Side-chain substitutions in a minibinder designed against CssR

The target was the bacterial transcriptional regulatory protein CssR, possibly a single domain of it: MDVFNRPDGVEDSKKTANPSESENNTILVAEDNKETSYFIKVVLEKSGYKVMISADGEDAIKRFMGNKDKIRLLILDVMMPGKNGKEVYDEIVKMSPDIKVIFVSGFTADIIHEEEICKEGQGYLKKPFLAKDLIGKVKEITGE

The starting design was a 64-residue helical minibinder: QPLSEEEIRERARGNLRYARELREEFGDDPEQLERLMRYFLRNSPGIESEEDIERYSRALLRLL

The predicted pose of the binder on its target:
């Protein structure tokens, strides 16, 4: 009877250890800079989100297609090699029209005005952003 | 051109409040704090070289 009374009765703590398959708690982050992706991952995980990192736009689309039932939010760096963040969003929104997005852009190379890369109802963050600004934007866009 | 030591110290002091906030939130492991602060430094204007980032990170961690 011990197996069925185990205090750690987590029957599957690996991939299916997602607490609930109906819980959209995963954020897909497309960012090629490892320092930026590390910062975003640590901050979001501290707040209880699951995070998937892609280093380029094509990988981001592939990961989204394989995990769209779990992915609640996209965080897309505007400037990435290959497909840029806007192109990634444009492809994904065709498959999942309700997907939420936050676009992220760099400081020194960013000559694009927020209104030129973001439509009404989408989020935008300019690097560097504070941990609290990231969490605040995520909550704003997801309606939490 | 490398930043002067005075410029490095001034930038470290200017970001000290934010670094302390990260330490409070994420703990005081110096390696983790450095990685979190490197994101901020890498994206800050006027810091363009890995050498300056390392000098800045050391200055900042000493002030914490």
């Amino acid at each position: 009877m011990d197996v069925f009374n185990r205090p750690d009765g987590v029957e599957d703590s690996k991939k299916t250890a997602n607490p609930s398959e109906s819980e959209n708690n995963t954020i897909l982050v497309a960012e090629d800079n490892k320092e930026t992706s590390y910062f975003i991952k640590v901050v979001l995980e501290k707040s209880g989100y699951k995070v998937m990192i892609s280093a380029d736009g094509e990988d981001a689309i592939k990961r989204f297609m394989g995990n769209k039932d779990k992915i609640r939010l996209l965080i897309l760096d505007v400037m990435m090699p290959g497909k840029n963040g806007k192109e990634v969003y444009d492809e994904i929104v065709k498959m999942s029209p309700d997907i939420k997005v936050i676009f992220v852009s760099g400081f020194t190379a960013d000559i694009i005005h927020e209104e030129e890369i973001c439509k009404e109802g989408q989020g935008y963050l300019k690097k560097p952003f504070l941990a609290k600004d990231l969490i605040g934007k995520v909550k704003e866009i997801t309606g939490e | 051109q490398p930043l002067s030591e005075e410029e490095i110290r001034e930038r470290a002091r200017g970001n000290l409040r934010y670094a302390r906030e990260l330490r409070e939130e994420f703990g005081d492991d110096p390696e983790q704090l450095e990685r979190l602060m490197r994101y901020f430094l890498r994206n800050s204007p006027g810091i363009e070289s890995e050498e300056d980032i390392e000098r800045y990170s050391r200055a900042l961690l000493r002030l914490l």

The site on the target comprised a helix bearing E35, T36, Y38, F39, V42, V43 and K46, the nearby N33, and a loop from K127 to L130 leading into A131 and K132. It thus offered hydrophobic surface alongside charged groups. All structures and binding effects described here were computed, not measured.

The first design changed Y to L at position 18, F to V at 26 and R to K at 42. In silico, its affinity fell far below that of the starting design, the current lead. Binder Y18 had contacted target L130 and the A131 backbone, F26 had covered target V42, V43 and K46, and R42 had paired with target E35. No reliable pose emerged, perhaps because the smaller replacements could not span these gaps.

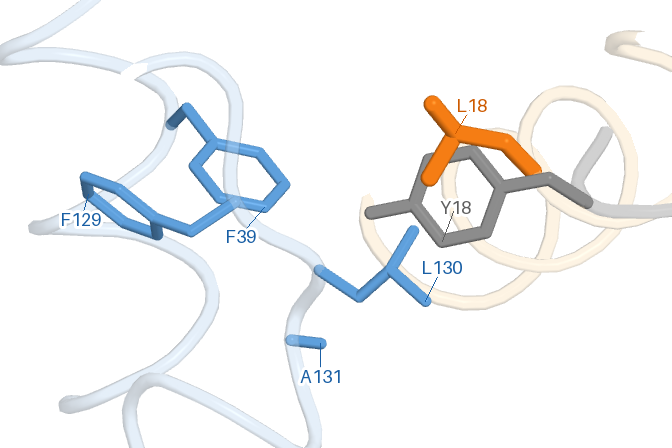
Y to L at position 18 near target F39, L130 and A131, with the old side chain gray, the new one orange and target residues blue. Only one of the repeated predictions is pictured each time, with dashes for its possible hydrogen bonds; the discussion ignores those that don't recur across predictions.

The next design combined L to A at position 36, Y to E at 39, R to L at 42 and P to K at 45. These substitutions were predicted to be strongly detrimental, and the binder could not be placed with confidence. Binder Y39 had lain against target T36, F39 and K127 through F129. A carboxylate there would probably be costly to bury, while leucine at 42 could not form a salt bridge.

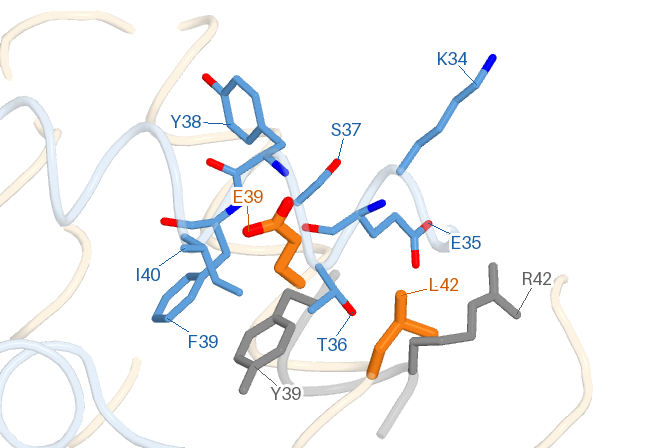
Y to E at position 39 and R to L at 42, overlaid on the earlier pose near target E35, T36 and F39.

With F to M at position 26, L to N at 36, R to A at 38 and Y to K at 39, the binder was expected to underperform the current lead badly. Its placement was uncertain. Polar groups had replaced binder L36 and Y39, both neighbors of target F39, and R38's salt bridge to target E35 was removed. Any of these could have contributed.

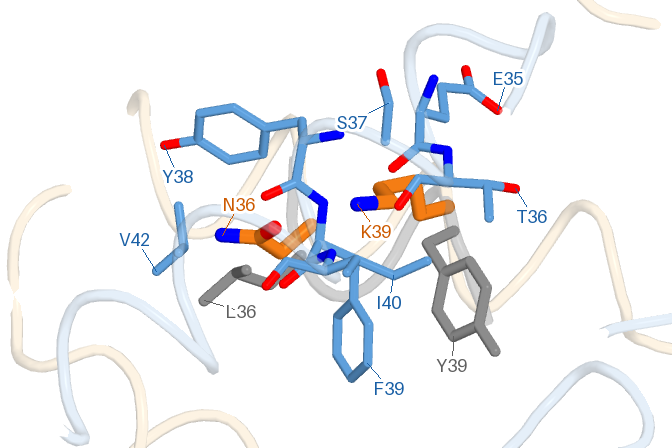
Y to K at position 39 and L to N at 36, overlaid on the earlier pose near target Y38, F39 and V42.

When Q to N at position 1, Y to G at 39, F to W at 40 and N to M at 43 were modeled, the complex was stabilized, and this design became the current lead. Binder G39 made only a backbone hydrogen bond to target T36, but M43 now contacted target T36, F39, K127, P128 and F129, the very residues the tyrosine had covered. W40 reached target F39 and L130, where phenylalanine had touched P128, and position 1 stayed clear. Removing the tyrosine plausibly made room for flexible, nonpolar methionine, although no substitution was tested alone.

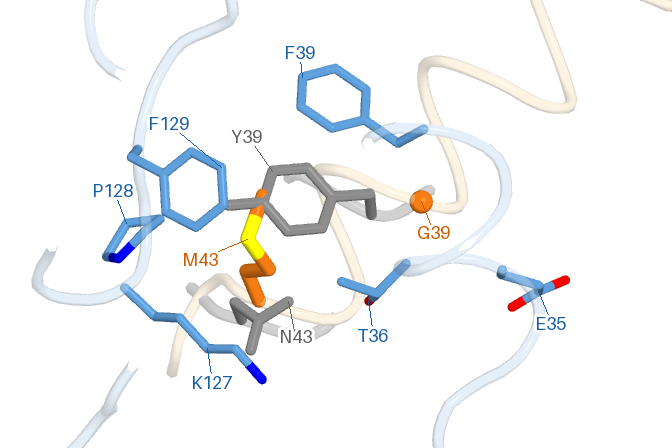
Y to G at position 39 and N to M at 43 beside target T36, F39 and K127 through F129.

A design with E to D at position 25, Q to V at 32, L to A at 36 and S to W at 44 improved in computed affinity and took over as the current lead. Binder W44 rested against target P128, which serine had only grazed; aromatic rings pair well with proline. D25 kept a backbone hydrogen bond to target K46 and gained contact with A131, while V32 and A36 merely brushed the target helix. Elsewhere, binder E21 engaged target L130 and K132, and L22 met target F39. These gains apparently outweighed the contacts surrendered at 36 and by binder Y18 and F26.

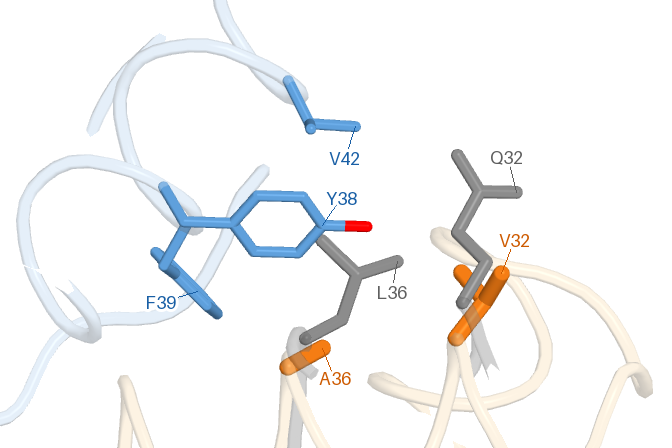
L to A at position 36 and Q to V at 32 facing target Y38, F39 and V42.

Substituting E to K at position 21, V to I at 32, R to T at 42 and M to L at 43 was predicted to harm binding severely. No dependable pose was found. Binder K21 would face the like charge of target K132, threonine could not replace the salt bridge to target E35, and branched leucine might fit methionine's space poorly.

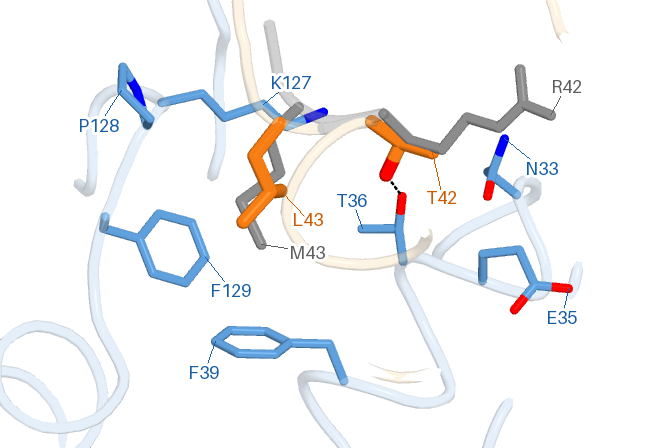
M to L at position 43 and R to T at 42 near target N33, E35, F39 and P128.

The binder with L to F at position 3, I to V at 53 and Y to F at 56 was expected to outbind the current lead, and replaced it. None of these positions, in the opening loop and third helix, held a steady target contact before or after, so the contacts did not explain the gain.

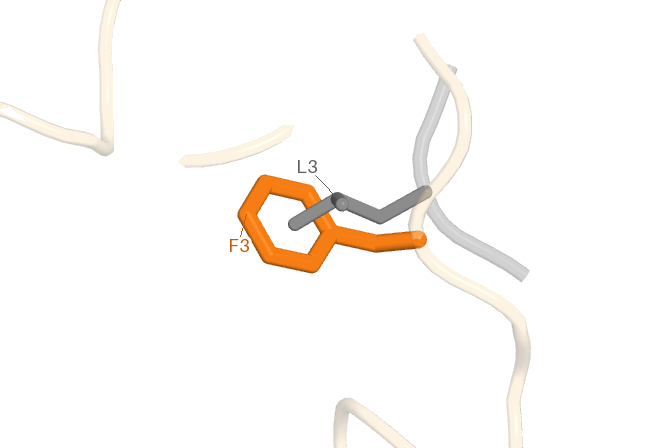
L to F at position 3, with no target residue close enough to draw.

When E to I at position 21, V to L at 32, W to R at 40 and M to Q at 43 were modeled, the complex was greatly destabilized and its arrangement uncertain. Binder W40 and M43 had both covered target F39 and parts of the loop. A charge and an amide were probably poor partners for that largely nonpolar surface.

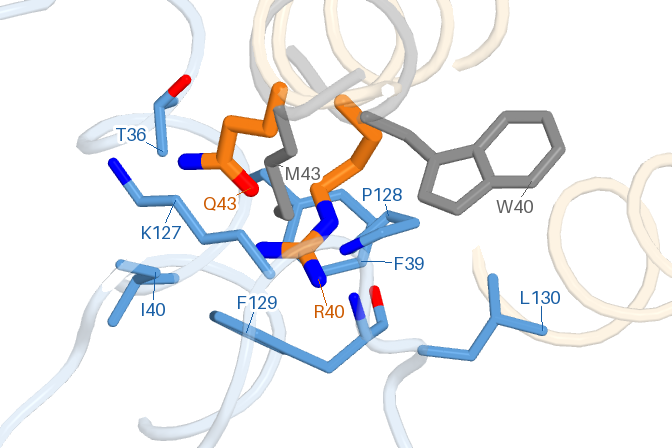
M to Q at position 43 and W to R at 40, overlaid on the earlier pose near target F39, P128 and L130.

Changing P to N at position 2, D to E at 52 and L to R at 63 left the computed affinity about level with the current lead, which was retained. Neither the old nor the new side chains touched the target consistently, in keeping with the neutral result.

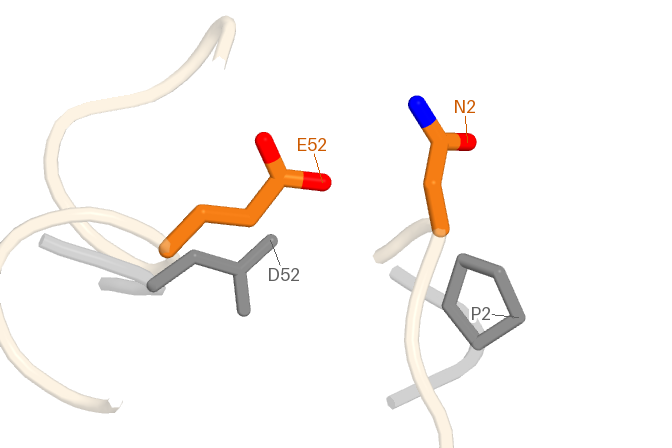
P to N at position 2 and D to E at 52, with no target residue close enough to draw.

The combination of L to T at position 22, D to P at 25, R to A at 42 and M to I at 43 was highly detrimental to predicted binding, and gave no credible pose. Binder L22 had bridged target F39 and L130, which smaller, polar threonine would probably do less well. Proline could also have distorted the first helix, while alanine forfeited the pairing with target E35.

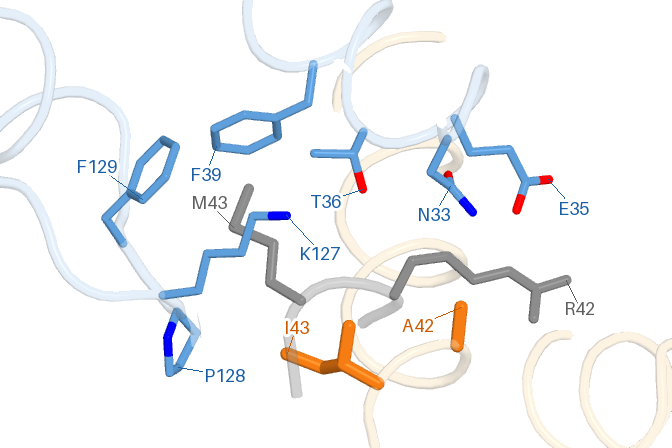
M to I at position 43 and R to A at 42, overlaid on the earlier pose near target N33, E35 and F39.

With I to V at position 8, E to R at 24, E to R at 34 and M to I at 37, the binder was predicted to outperform the current lead, and was carried forward. All four positions lacked steady target contacts in both designs. The binder became more positively charged, but the interface offered no direct explanation.

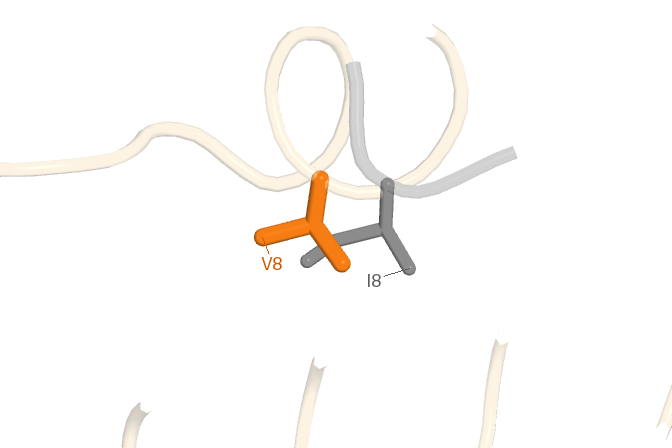
I to V at position 8, with no target residue close enough to draw.

Modeling E to F at position 21, F to L at 26 and W to Y at 40 destabilized the complex. Binder F21 lost glutamate's contact with target L130 and its salt bridge to K132. L26 touched target V42 and K46 but no longer F39 or V43, and Y40 kept target F39 and L130 but missed P128. Binder L22 and D25 also lost contacts, suggesting a generally looser fit.

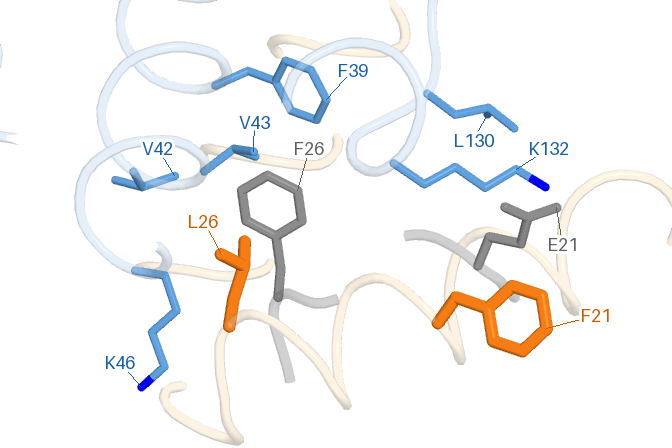
F to L at position 26 and E to F at 21 near target F39, V42, V43 and K132.

For a design carrying E to P at position 21, A to E at 36, R to N at 38 and M to R at 43, affinity declined steeply in silico. Its binding mode was unresolved. It gave up the groups that paired with target K132 and E35, and placed charges beside target F39, where they were probably hard to accommodate.

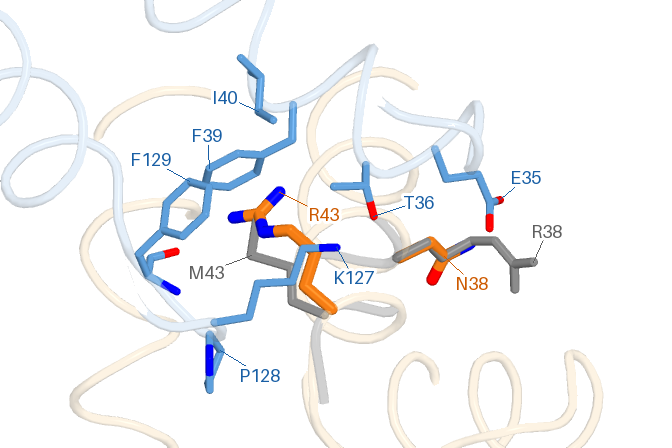
M to R at position 43 and R to N at 38, overlaid on the earlier pose near target E35, F39 and K127.

Together, E to D at position 21, F to Q at 26, R to K at 35 and M to L at 43 were predicted to be very unfavorable, with no trustworthy pose. The substitutions at 21 and 35 preserved charge but shortened reach toward target K132 and Y38, respectively. Polar glutamine seemed ill suited to target F39, V42 and V43, and the methionine was again absent.

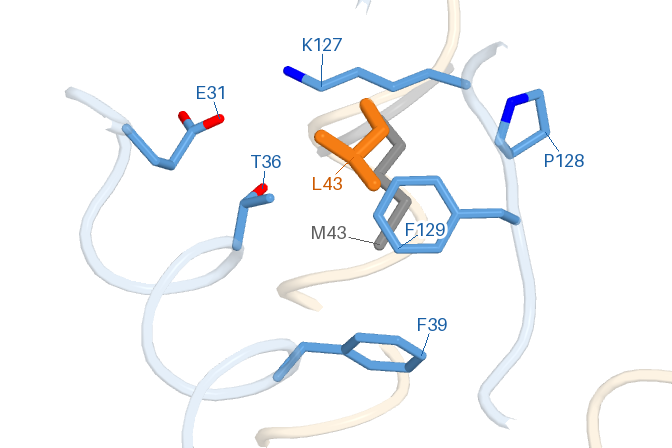
M to L at position 43, overlaid on the earlier pose near target T36, F39 and P128.

The binder bearing E to P at position 21, A to V at 36, R to V at 38 and W to N at 40 was expected to bind less well than the current lead. Binder V36 packed more fully against target Y38 and F39, but P21 made no steady contact, V38 touched target E35 without a salt bridge, and N40 retained only target F39. Losing both ion pairs and part of the loop coverage probably outweighed the added packing.

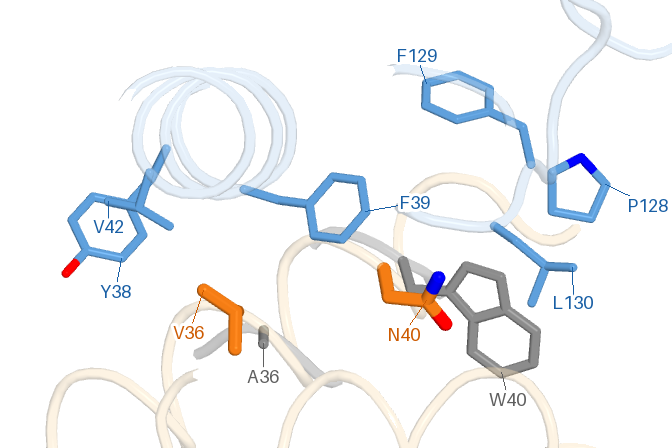
W to N at position 40 and A to V at 36 near target Y38, F39, P128 and L130.

When F to Y at position 26, G to L at 39, M to D at 43 and W to I at 44 were modeled, the complex was severely destabilized and no convincing pose remained. Aspartate put a charge on the patch methionine had covered, leucine may have crowded target T36, and isoleucine removed the ring that had lain on target P128.

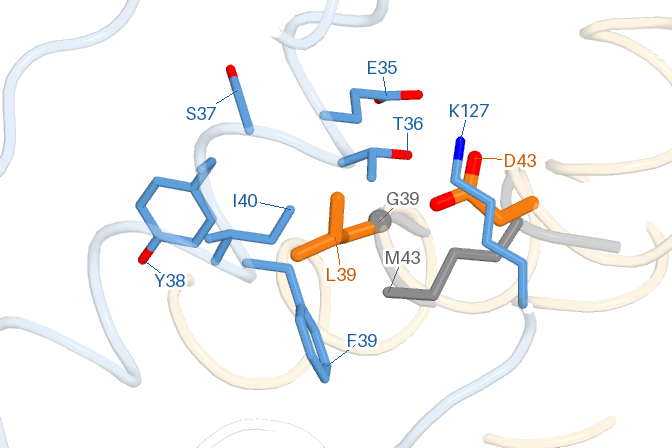
M to D at position 43 and G to L at 39, overlaid on the earlier pose near target T36, F39 and K127.

The best design overall was the one completed by the substitutions at positions 8, 24, 34 and 37. Its interface was modeled with confidence, and it was predicted to bind far better than the starting design: NPFSEEEVRERARGNLRYARELRRDFGDDPEVLRRAIRGWLRMWPGIESEEDVERFSRALLRLL

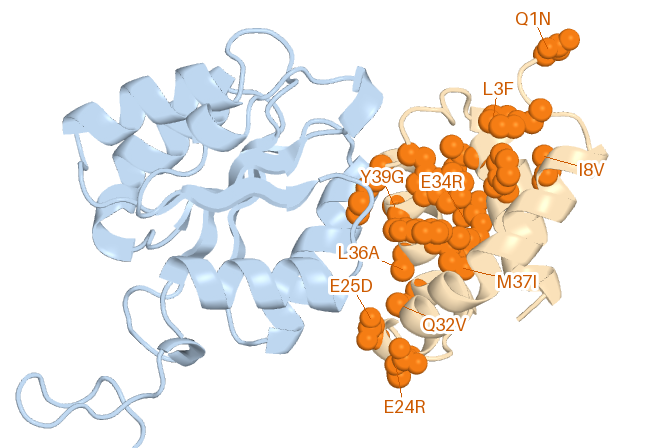
The final complex, with the target pale blue, the binder pale orange and side chains that differ from the start as orange spheres.

The predictions favored nonpolar coverage of target F39 and the loop from K127 to L130. Binder M43, with glycine at 39, served this role alongside W40 and W44, while Y18 and L22 met target L130 and F26 covered target F39, V42 and V43. Every design that replaced M43 fared far worse in the models, even with leucine or isoleucine, although each carried other substitutions. Small alanine sufficed at 36.

Around this core, the predictions favored complementary charges: binder R38 and R42 against target E35, and binder E21 against target K132. Binder E50 remained near target E35, a possible repulsion that went untested. The models argued against charged or polar replacements at the hydrophobic center, smaller side chains at 26 and 40, and loss of the flanking salt bridges.